# Mutating a minibinder against a MaoC-like protein

The target is a MaoC-like domain-containing protein from Bacillaceae, possibly just one domain of it.

Target sequence: MDKNLEGFFPKTFVILITNKMVENYANVSHDWNPIHLSIEAAKQAGYPQKVVHGMLSMAISSRLVSPLLGQSWMIQFHQIKLIAPLYVDDLLIITGSLVDHYELKIHGENQHRQVVIKGRLSLRQRV

Starting binder: DEYAPIITIELDEDDDNVLEVILVGIGLNKSPERVRGFVKKWLKVAYGLNVTEADVKLIELIEEDIIHEGEPRIKRTQIFRAKILAVQ

The predicted pose of the binder on its target:
């Protein structure tokens, strides 16, 4: 119990979402939808720029806890809601705040302070 | 008006080496076999966890006919159990 998420949170990090990151994720995930990879396709679908995969955003949010994961800690619950599109070359600004001993609220905004993700993540201590 | 969750991860109540992975998607042709490979890769990217495809099992598939953005589509929910390889 007294170990010890209180010293790690609240935590904010900022990451620039580059085209290279999105291309690499498309390769790993095999999600080749053209709205992620072609400006023309994105604009035809009504977006101003290539759209970042929602599941990439969720995976990035795990960086709030990834240094803790291993023999002592495991993901117990992780869920993200995609509130608005995130685009290539946006900054993703993620904040994790404790709402319980081992549970975080996740809040993500772009550089214009528009909310793009919200969620929850909790950890279980390994035996 | 909120965007639906894409993935939910939940640790098994009785075995902390087992994750339930719940994927919800709107689209036509993502077979469980393709999604299984994706689950393996995503768990590695997101959490650094190692699983083999043999250790990722589909336990439930739900398909619902819906209208999305004015078009008929299929909403699929796929639930997998993923058994985590032990850390050495």
């Amino acid at each position: 119990m007294d170990k010890n998420l209180e010293g790690f949170f609240p935590k904010t990090f900022v990451i620039l979402i580059t085209n290279k990151m999105v291309e690499n994720y498309a390769n790993v995930s095999h999600d080749w939808n053209p709205i992620h990879l072609s400006i023309e396709a994105a604009k035809q679908a009504g977006y101003p720029q290539k759209v970042v995969h929602g599941m990439l955003s969720m995976a990035i949010s795990s960086r709030l806890v990834s240094p803790l994961l291993g023999q002592s800690w495991m993901i117990q619950f992780h869920q993200i809601k995609l509130i608005a599109p995130l685009y290539v070359d946006d900054l993703l600004i993620i904040t994790g705040s404790l709402v319980d001993h081992y549970e975080l609220k996740i809040h993500g905004e772009n550089q214009h302070r528009q909310v793009v993700i919200k969620g929850r993540l909790s950890l279980r201590q390994r035996v | 008006d909120e965007y639906a969750p894409i993935i939910t991860i939940e640790l098994d109540e009785d075995d902390d080496n087992v994750l339930e992975v719940i994927l919800v998607g709107i689209g036509l042709n993502k077979s469980p076999e393709r999604v299984r490979g994706f689950v393996k890769k995503w768990l590695k990217v997101a959490y650094g966890l190692n699983v083999t495809e043999a250790d990722v099992k589909l336990i439930e598939l739900i398909e619902e006919d819906i209208i999305h953005e004015g078009e008929p589509r299929i909403k699929r929910t796929q639930i997998f159990r993923a058994k985590i390889l032990a850390v050495q």

All structures and effects below come from a structural model, so they are plausible predictions that no experiment has verified.

## Helix 1 and the binder's loops

Step 1. Once Y47L is introduced, the binder is predicted to bind far more weakly. In helix 1, Y47 lies against target S62, L69, I75 and H78 and hydrogen bonds to H78. Leucine has neither ring nor hydroxyl, which may be why the variant cannot be placed reliably. The starting design remains the parent, the best so far and the base for the next step.

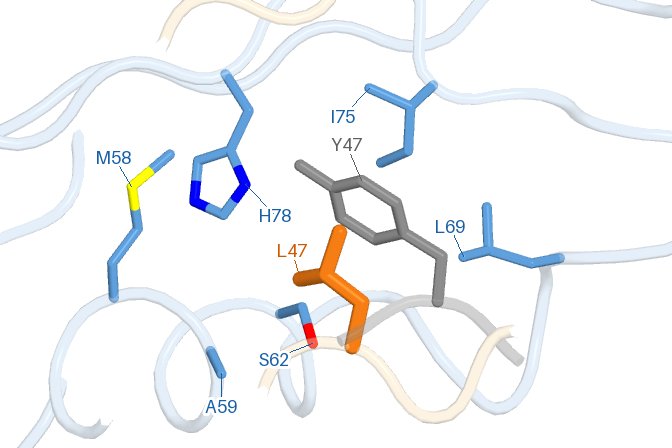
Y47L overlaid on the parent's pose near S62, L69, I75 and H78, with the old side chain gray, the new one orange and target residues blue. Dashes in these pictures mark polar contacts in a single prediction; only those that persist from model to model count as bonds in the text.

Step 2. It would seem that Y3D leaves predicted affinity much lower. Loop residue Y3 has no consistent contact with the target, yet the aspartate variant has no dependable binding mode. The contacts don't explain this, and the parent stays.

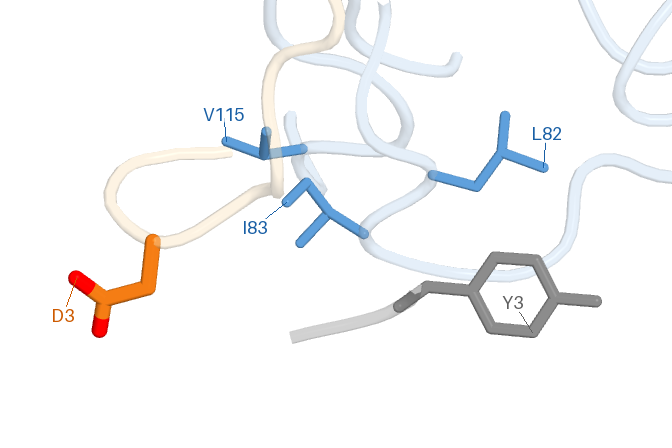
Y3D overlaid on the parent's pose, with target L82, I83 and V115.

Step 3. Checked D12S with V87Q in silico; looks like a major downgrade. Loop residue D12 hydrogen bonds through its backbone to target R124, while V87 in strand 4 makes no lasting contact. The position of the double mutant is uncertain and neither mutation can be singled out, so both are dropped.

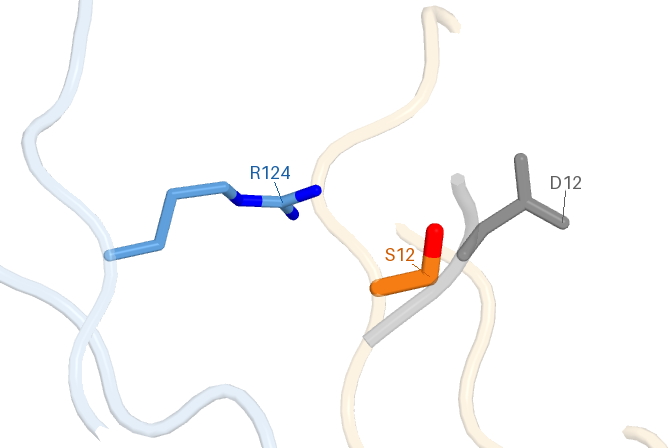
D12S beside target R124.

## The face around target M55 and M58

Step 4. With I7L in place, the model predicts a tighter binder. In strand 1, I7 touches target M55 and M58. Leucine keeps M58, gives up M55 and adds a backbone hydrogen bond to target I80. Better pairing with the target's strand could explain the gain, though that bond need not be unique to leucine. This becomes the parent.

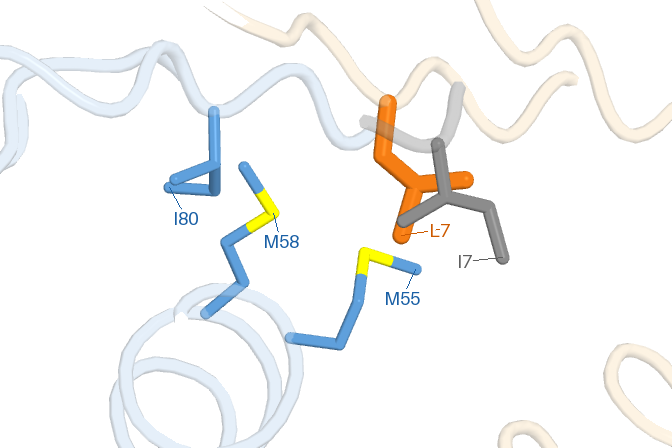
I7L with target M55, M58 and I80.

Step 5. D16L plus F38S appears to leave computed affinity far lower. Loop residue D16 rests on target M74 and forms a salt bridge with R124, while F38 in helix 1 covers target S29 and M55. The variant finds no convincing placement. Losing either the charge or the large hydrophobic ring might be responsible, and the parent is unchanged.

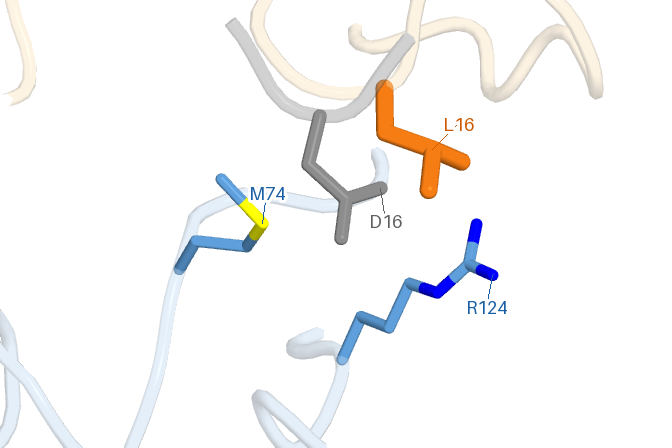
D16L overlaid on the parent's pose, next to target M74 and R124.

Step 6. Checked W42M computationally; looks like a big downgrade. From helix 1, W42 contacts target M55, M58 and A59 and hydrogen bonds to the M55 backbone. Methionine holds no steady contact there. A flexible chain probably cannot replace a broad ring carrying a hydrogen bond donor, so W42 stays.

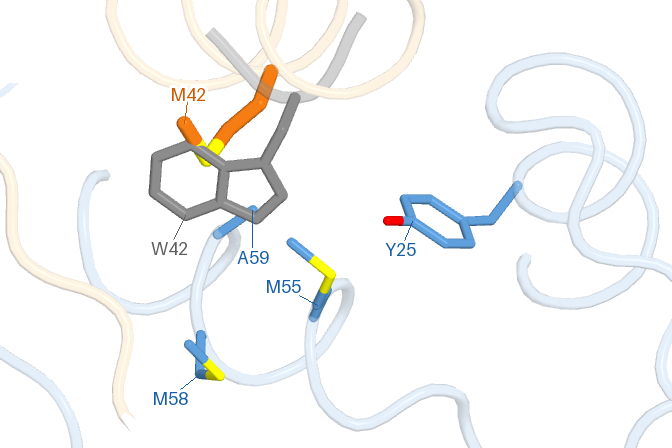
W42M with target Y25, M55, M58 and A59.

Step 7. Once L7M and T8Y are introduced, predicted binding becomes much weaker. In the parent, L7 touches target M58 and pairs with I80, while T8 sits against target F77 and Q79 and hydrogen bonds to Q79. The variant cannot be positioned with confidence. Extra flexibility at 7 or extra bulk at 8 could upset the strand pairing, but the effects can't be separated. Neither is kept.

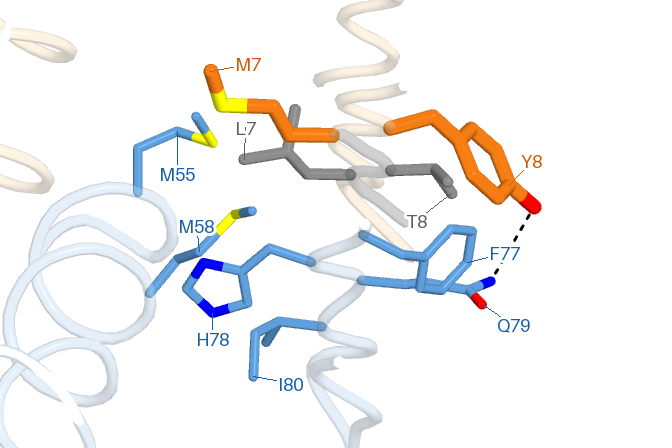
L7M and T8Y with target M55, M58 and F77 through I80.

## The start of helix 1 and strand 1

Step 8. It would seem that K30Y with R34I leaves predicted affinity higher. Binder K30, in a loop, has no stable contact, and R34 in helix 1 only grazes target H30. Now Y30 lies on target M55 and I34 on target D31. Tyrosine suits a methionine surface, but the pair shares the credit.

The binder also shifts on the target. Its A4 reaches target I83 and its I9 reaches M58, while its L11 stops packing against Q76 and R124. The salt bridge to target R124 passes from D16 to D12. This is the new parent.

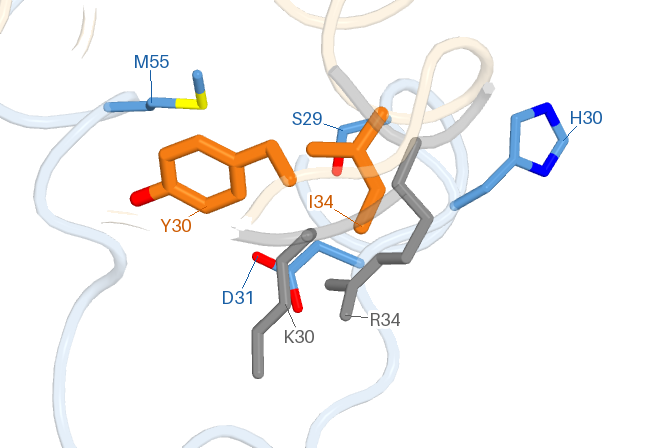
K30Y and R34I near target S29, H30, D31 and M55, with the old binder overlaid on the new pose.

Step 9. Checked A4D with L7I in silico; looks like a wash. Loop position 4 keeps target K81 and trades I83 for L82. I7 retains the contacts L7 now has with target M55, M58 and the I80 backbone, and adds L82, while binder T8 loses target F77. Gains and losses may cancel, and the parent stays.

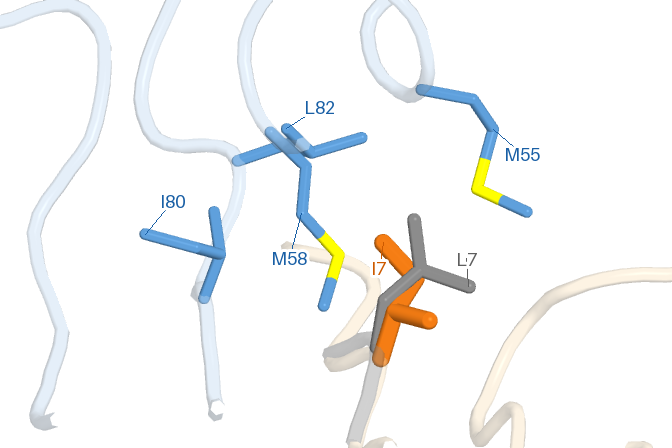
L7I with target M55, M58, I80 and L82.

Step 10. Once I6V and L7I go in together, the binder is predicted to be tighter. V6 touches target Q79 and K81 just as I6 does, and position 7 keeps M55, M58 and the I80 backbone bond. Binder A4 loses target I83, and binder V45 and A46 lose backbone bonds to target S66.

The contacts don't account for the gain. Valine and isoleucine both favor strands, but I6V is not tested alone, and the earlier steps suggest that the better residue at 7 depends on context. Both mutations carry forward.

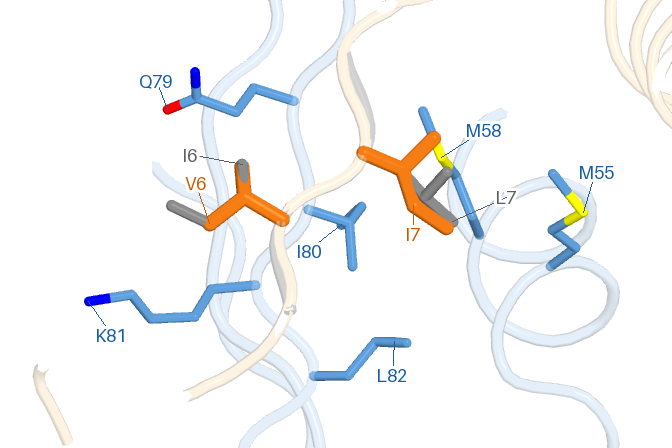
I6V and L7I with target M55, M58 and Q79 through L82.

## The helical patch and the strand edge

Step 11. F38L seems to leave modelled affinity far lower. F38 now spans target M55, M58 and A59, whereas leucine touches Y25 and M55. Binder V45 also loses target R63, and binder A46 swaps its bond to S62 for contact with I75. The R124 salt bridge moves from binder D12 to E13. The ring is probably needed to fill this patch and seat the helix, so F38 stays.

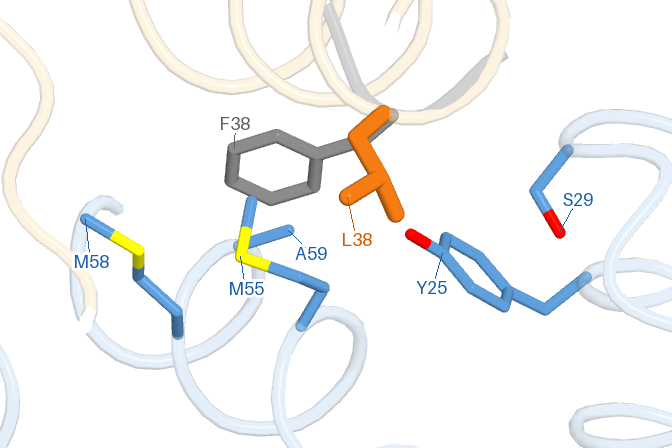
F38L with target Y25, S29, M55, M58 and A59.

Step 12. Checked I7Q with E33Q in the model; looks like a severe downgrade. I7 sits on target M55 and M58 and pairs with I80, while E33 in helix 1 touches and hydrogen bonds to target H30. No trustworthy complex emerges. A polar amide is a poor match for methionines, but the lost charge at 33 may matter too. Both are discarded.

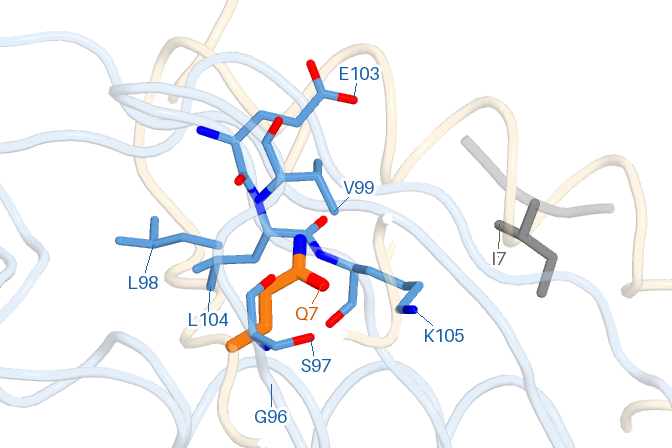
I7Q overlaid on the parent's pose, with target G96 through V99 and E103 through K105.

## The loops flanking strand 1

Step 13. Once P5S is introduced, the binder is expected to be weaker. Loop residue P5 both packs against target L82 and makes a backbone hydrogen bond with it; serine keeps only the bond. New contacts from binder E13, K40 and E53 to target M74, V28 and H30, respectively, don't make up for it. Proline's nonpolar ring and rigidity likely both help, and it stays.

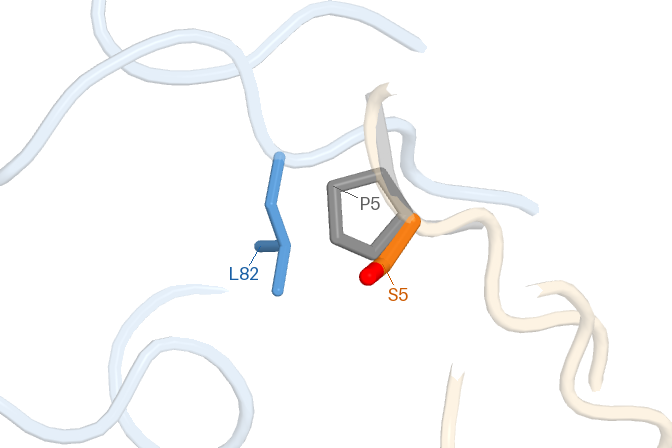
P5S beside target L82.

Step 14. It would seem that E13F leaves predicted affinity much lower. Loop residue E13 only brushes target R126. Phenylalanine lands on target M74, and binder L11 gains I75, so the added contacts don't explain the drop. Removing an acid near the target's arginines is one possible cause. The parent stands.

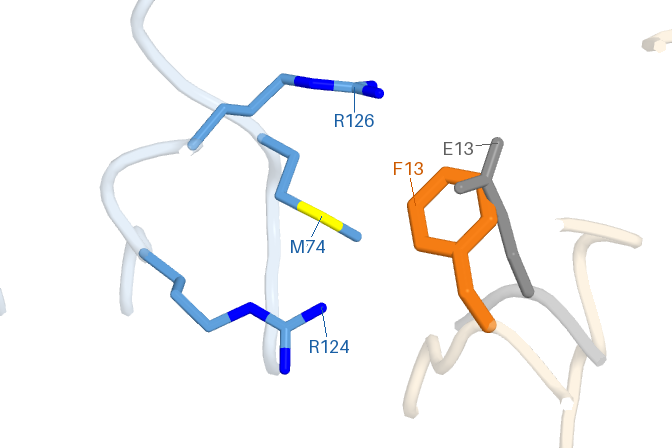
E13F with target M74, R124 and R126.

Step 15. Checked E10V with D12E in silico; looks like a downgrade. Position 10 in strand 1 makes little contact with target Q76 and F77 either way. D12's salt bridge to target R124 disappears with the longer glutamate, while binder E53 gains a hydrogen bond to target H30. Side chain length may matter at 12, but E10V could contribute. Neither is kept.

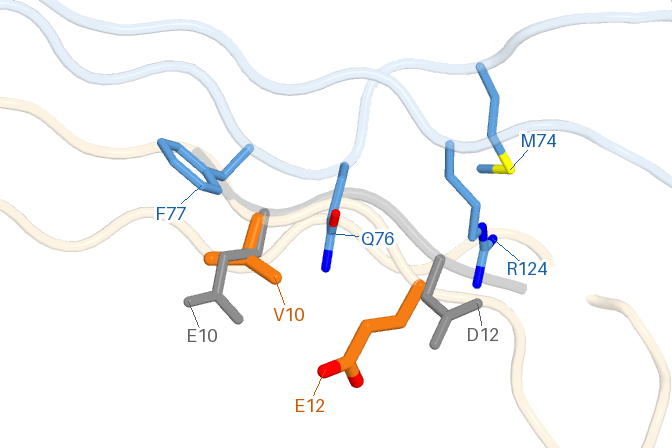
E10V and D12E with target M74, Q76, F77 and R124.

Step 16. With A4V introduced, predicted binding becomes weaker. Alanine and valine both touch target K81, so the extra bulk buys no new partner. The contacts give no clear reason for the loss, and A4 stays.

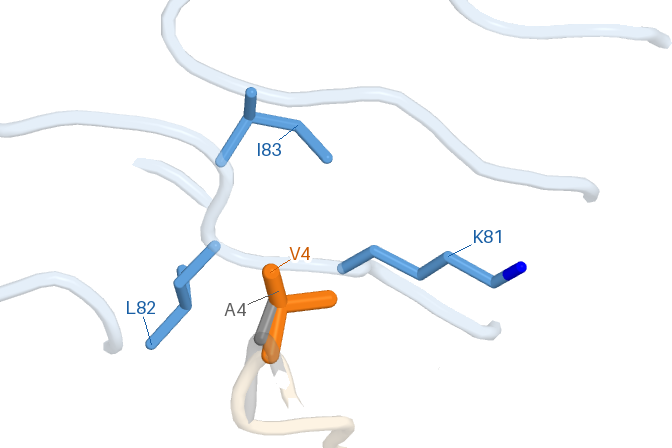
A4V with target K81, L82 and I83.

## Strand 1 and the middle of helix 1

Step 17. V6R appears to leave computed affinity lower. Arginine still touches target Q79 and K81, but binder D12 loses its salt bridge to R124. A positive charge beside K81 may be unfavorable, and arginine is a poorer strand former than valine or isoleucine. The parent keeps V6.

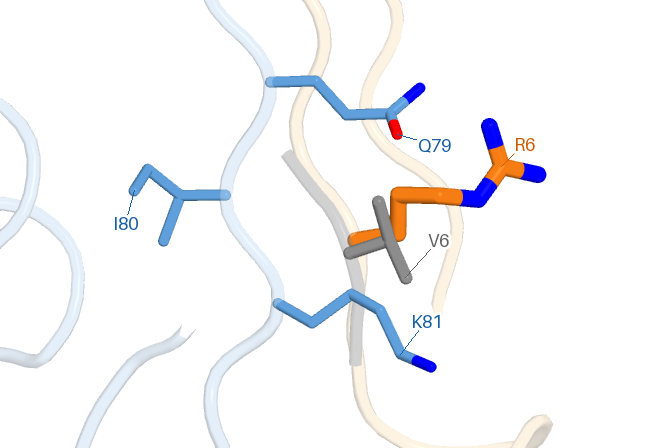
V6R with target Q79, I80 and K81.

Step 18. Checked W42Y in silico; looks like an upgrade. In this parent, W42 lies against target I75 and H78 and hydrogen bonds to H78. Tyrosine keeps the H78 contact and bond, and trades I75 for A59 and S62. Binder E10 gains target F77, and binder L11 gains packing and a backbone hydrogen bond with Q76, although D12's salt bridge to R124 goes.

Unlike methionine, tyrosine preserves a ring with a hydrogen bond donor, and its narrower shape may let strand 1 settle closer. The mutation is kept.

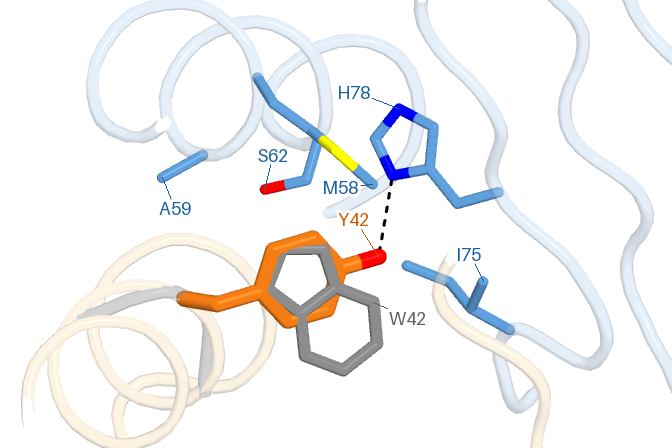
W42Y with target M58, A59, S62, I75 and H78.

## What the target wants from a binder

The best design is the one from step 18, predicted to bind far better than the start through a confidently modelled interface. It carries I6V, K30Y, R34I and W42Y, with position 7 back at isoleucine.

Final binder: DEYAPVITIELDEDDDNVLEVILVGIGLNYSPEIVRGFVKKYLKVAYGLNVTEADVKLIELIEEDIIHEGEPRIKRTQIFRAKILAVQ

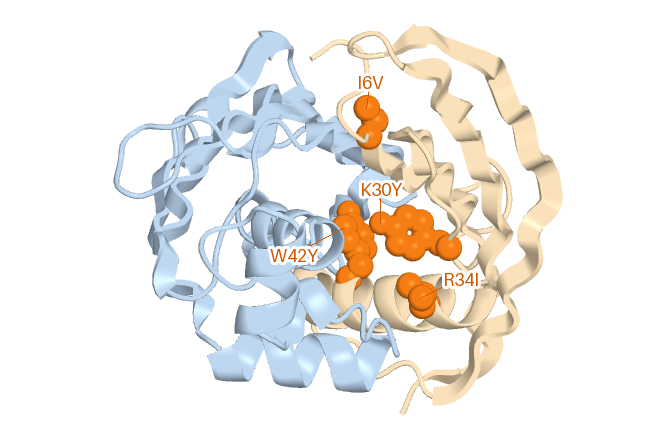
The final complex, with the target pale blue, the binder pale orange and side chains that differ from the start as orange spheres.

The predictions favor a binder that pairs with the target's strand edge: binder P5, I7, I9 and L11 make backbone bonds to target L82, I80, H78 and Q76, respectively. Proline suits position 5, alanine does better than valine at 4, and branched hydrophobic residues suit 6 and 7.

They also favor aromatic rings against the target's helical face. Binder F38 covers target M55 and M58, and Y42 meets A59 and S62 while hydrogen bonding to H78. Binder Y47 lies on target L69 and M74 and bonds to the I75 backbone. Y30 and I34, supported only as a pair, extend the binder's coverage around target M55 and D31.

At the rim, the model prefers the existing acidic loop, with binder D16 bridging to target R124 in the final design, although that partner varies along the way.

The things to avoid are nonaromatic replacements at 38, 42 and 47, a positive charge at 6, and phenylalanine at 13. Even a residue without steady contacts, such as binder Y3, can be costly to change.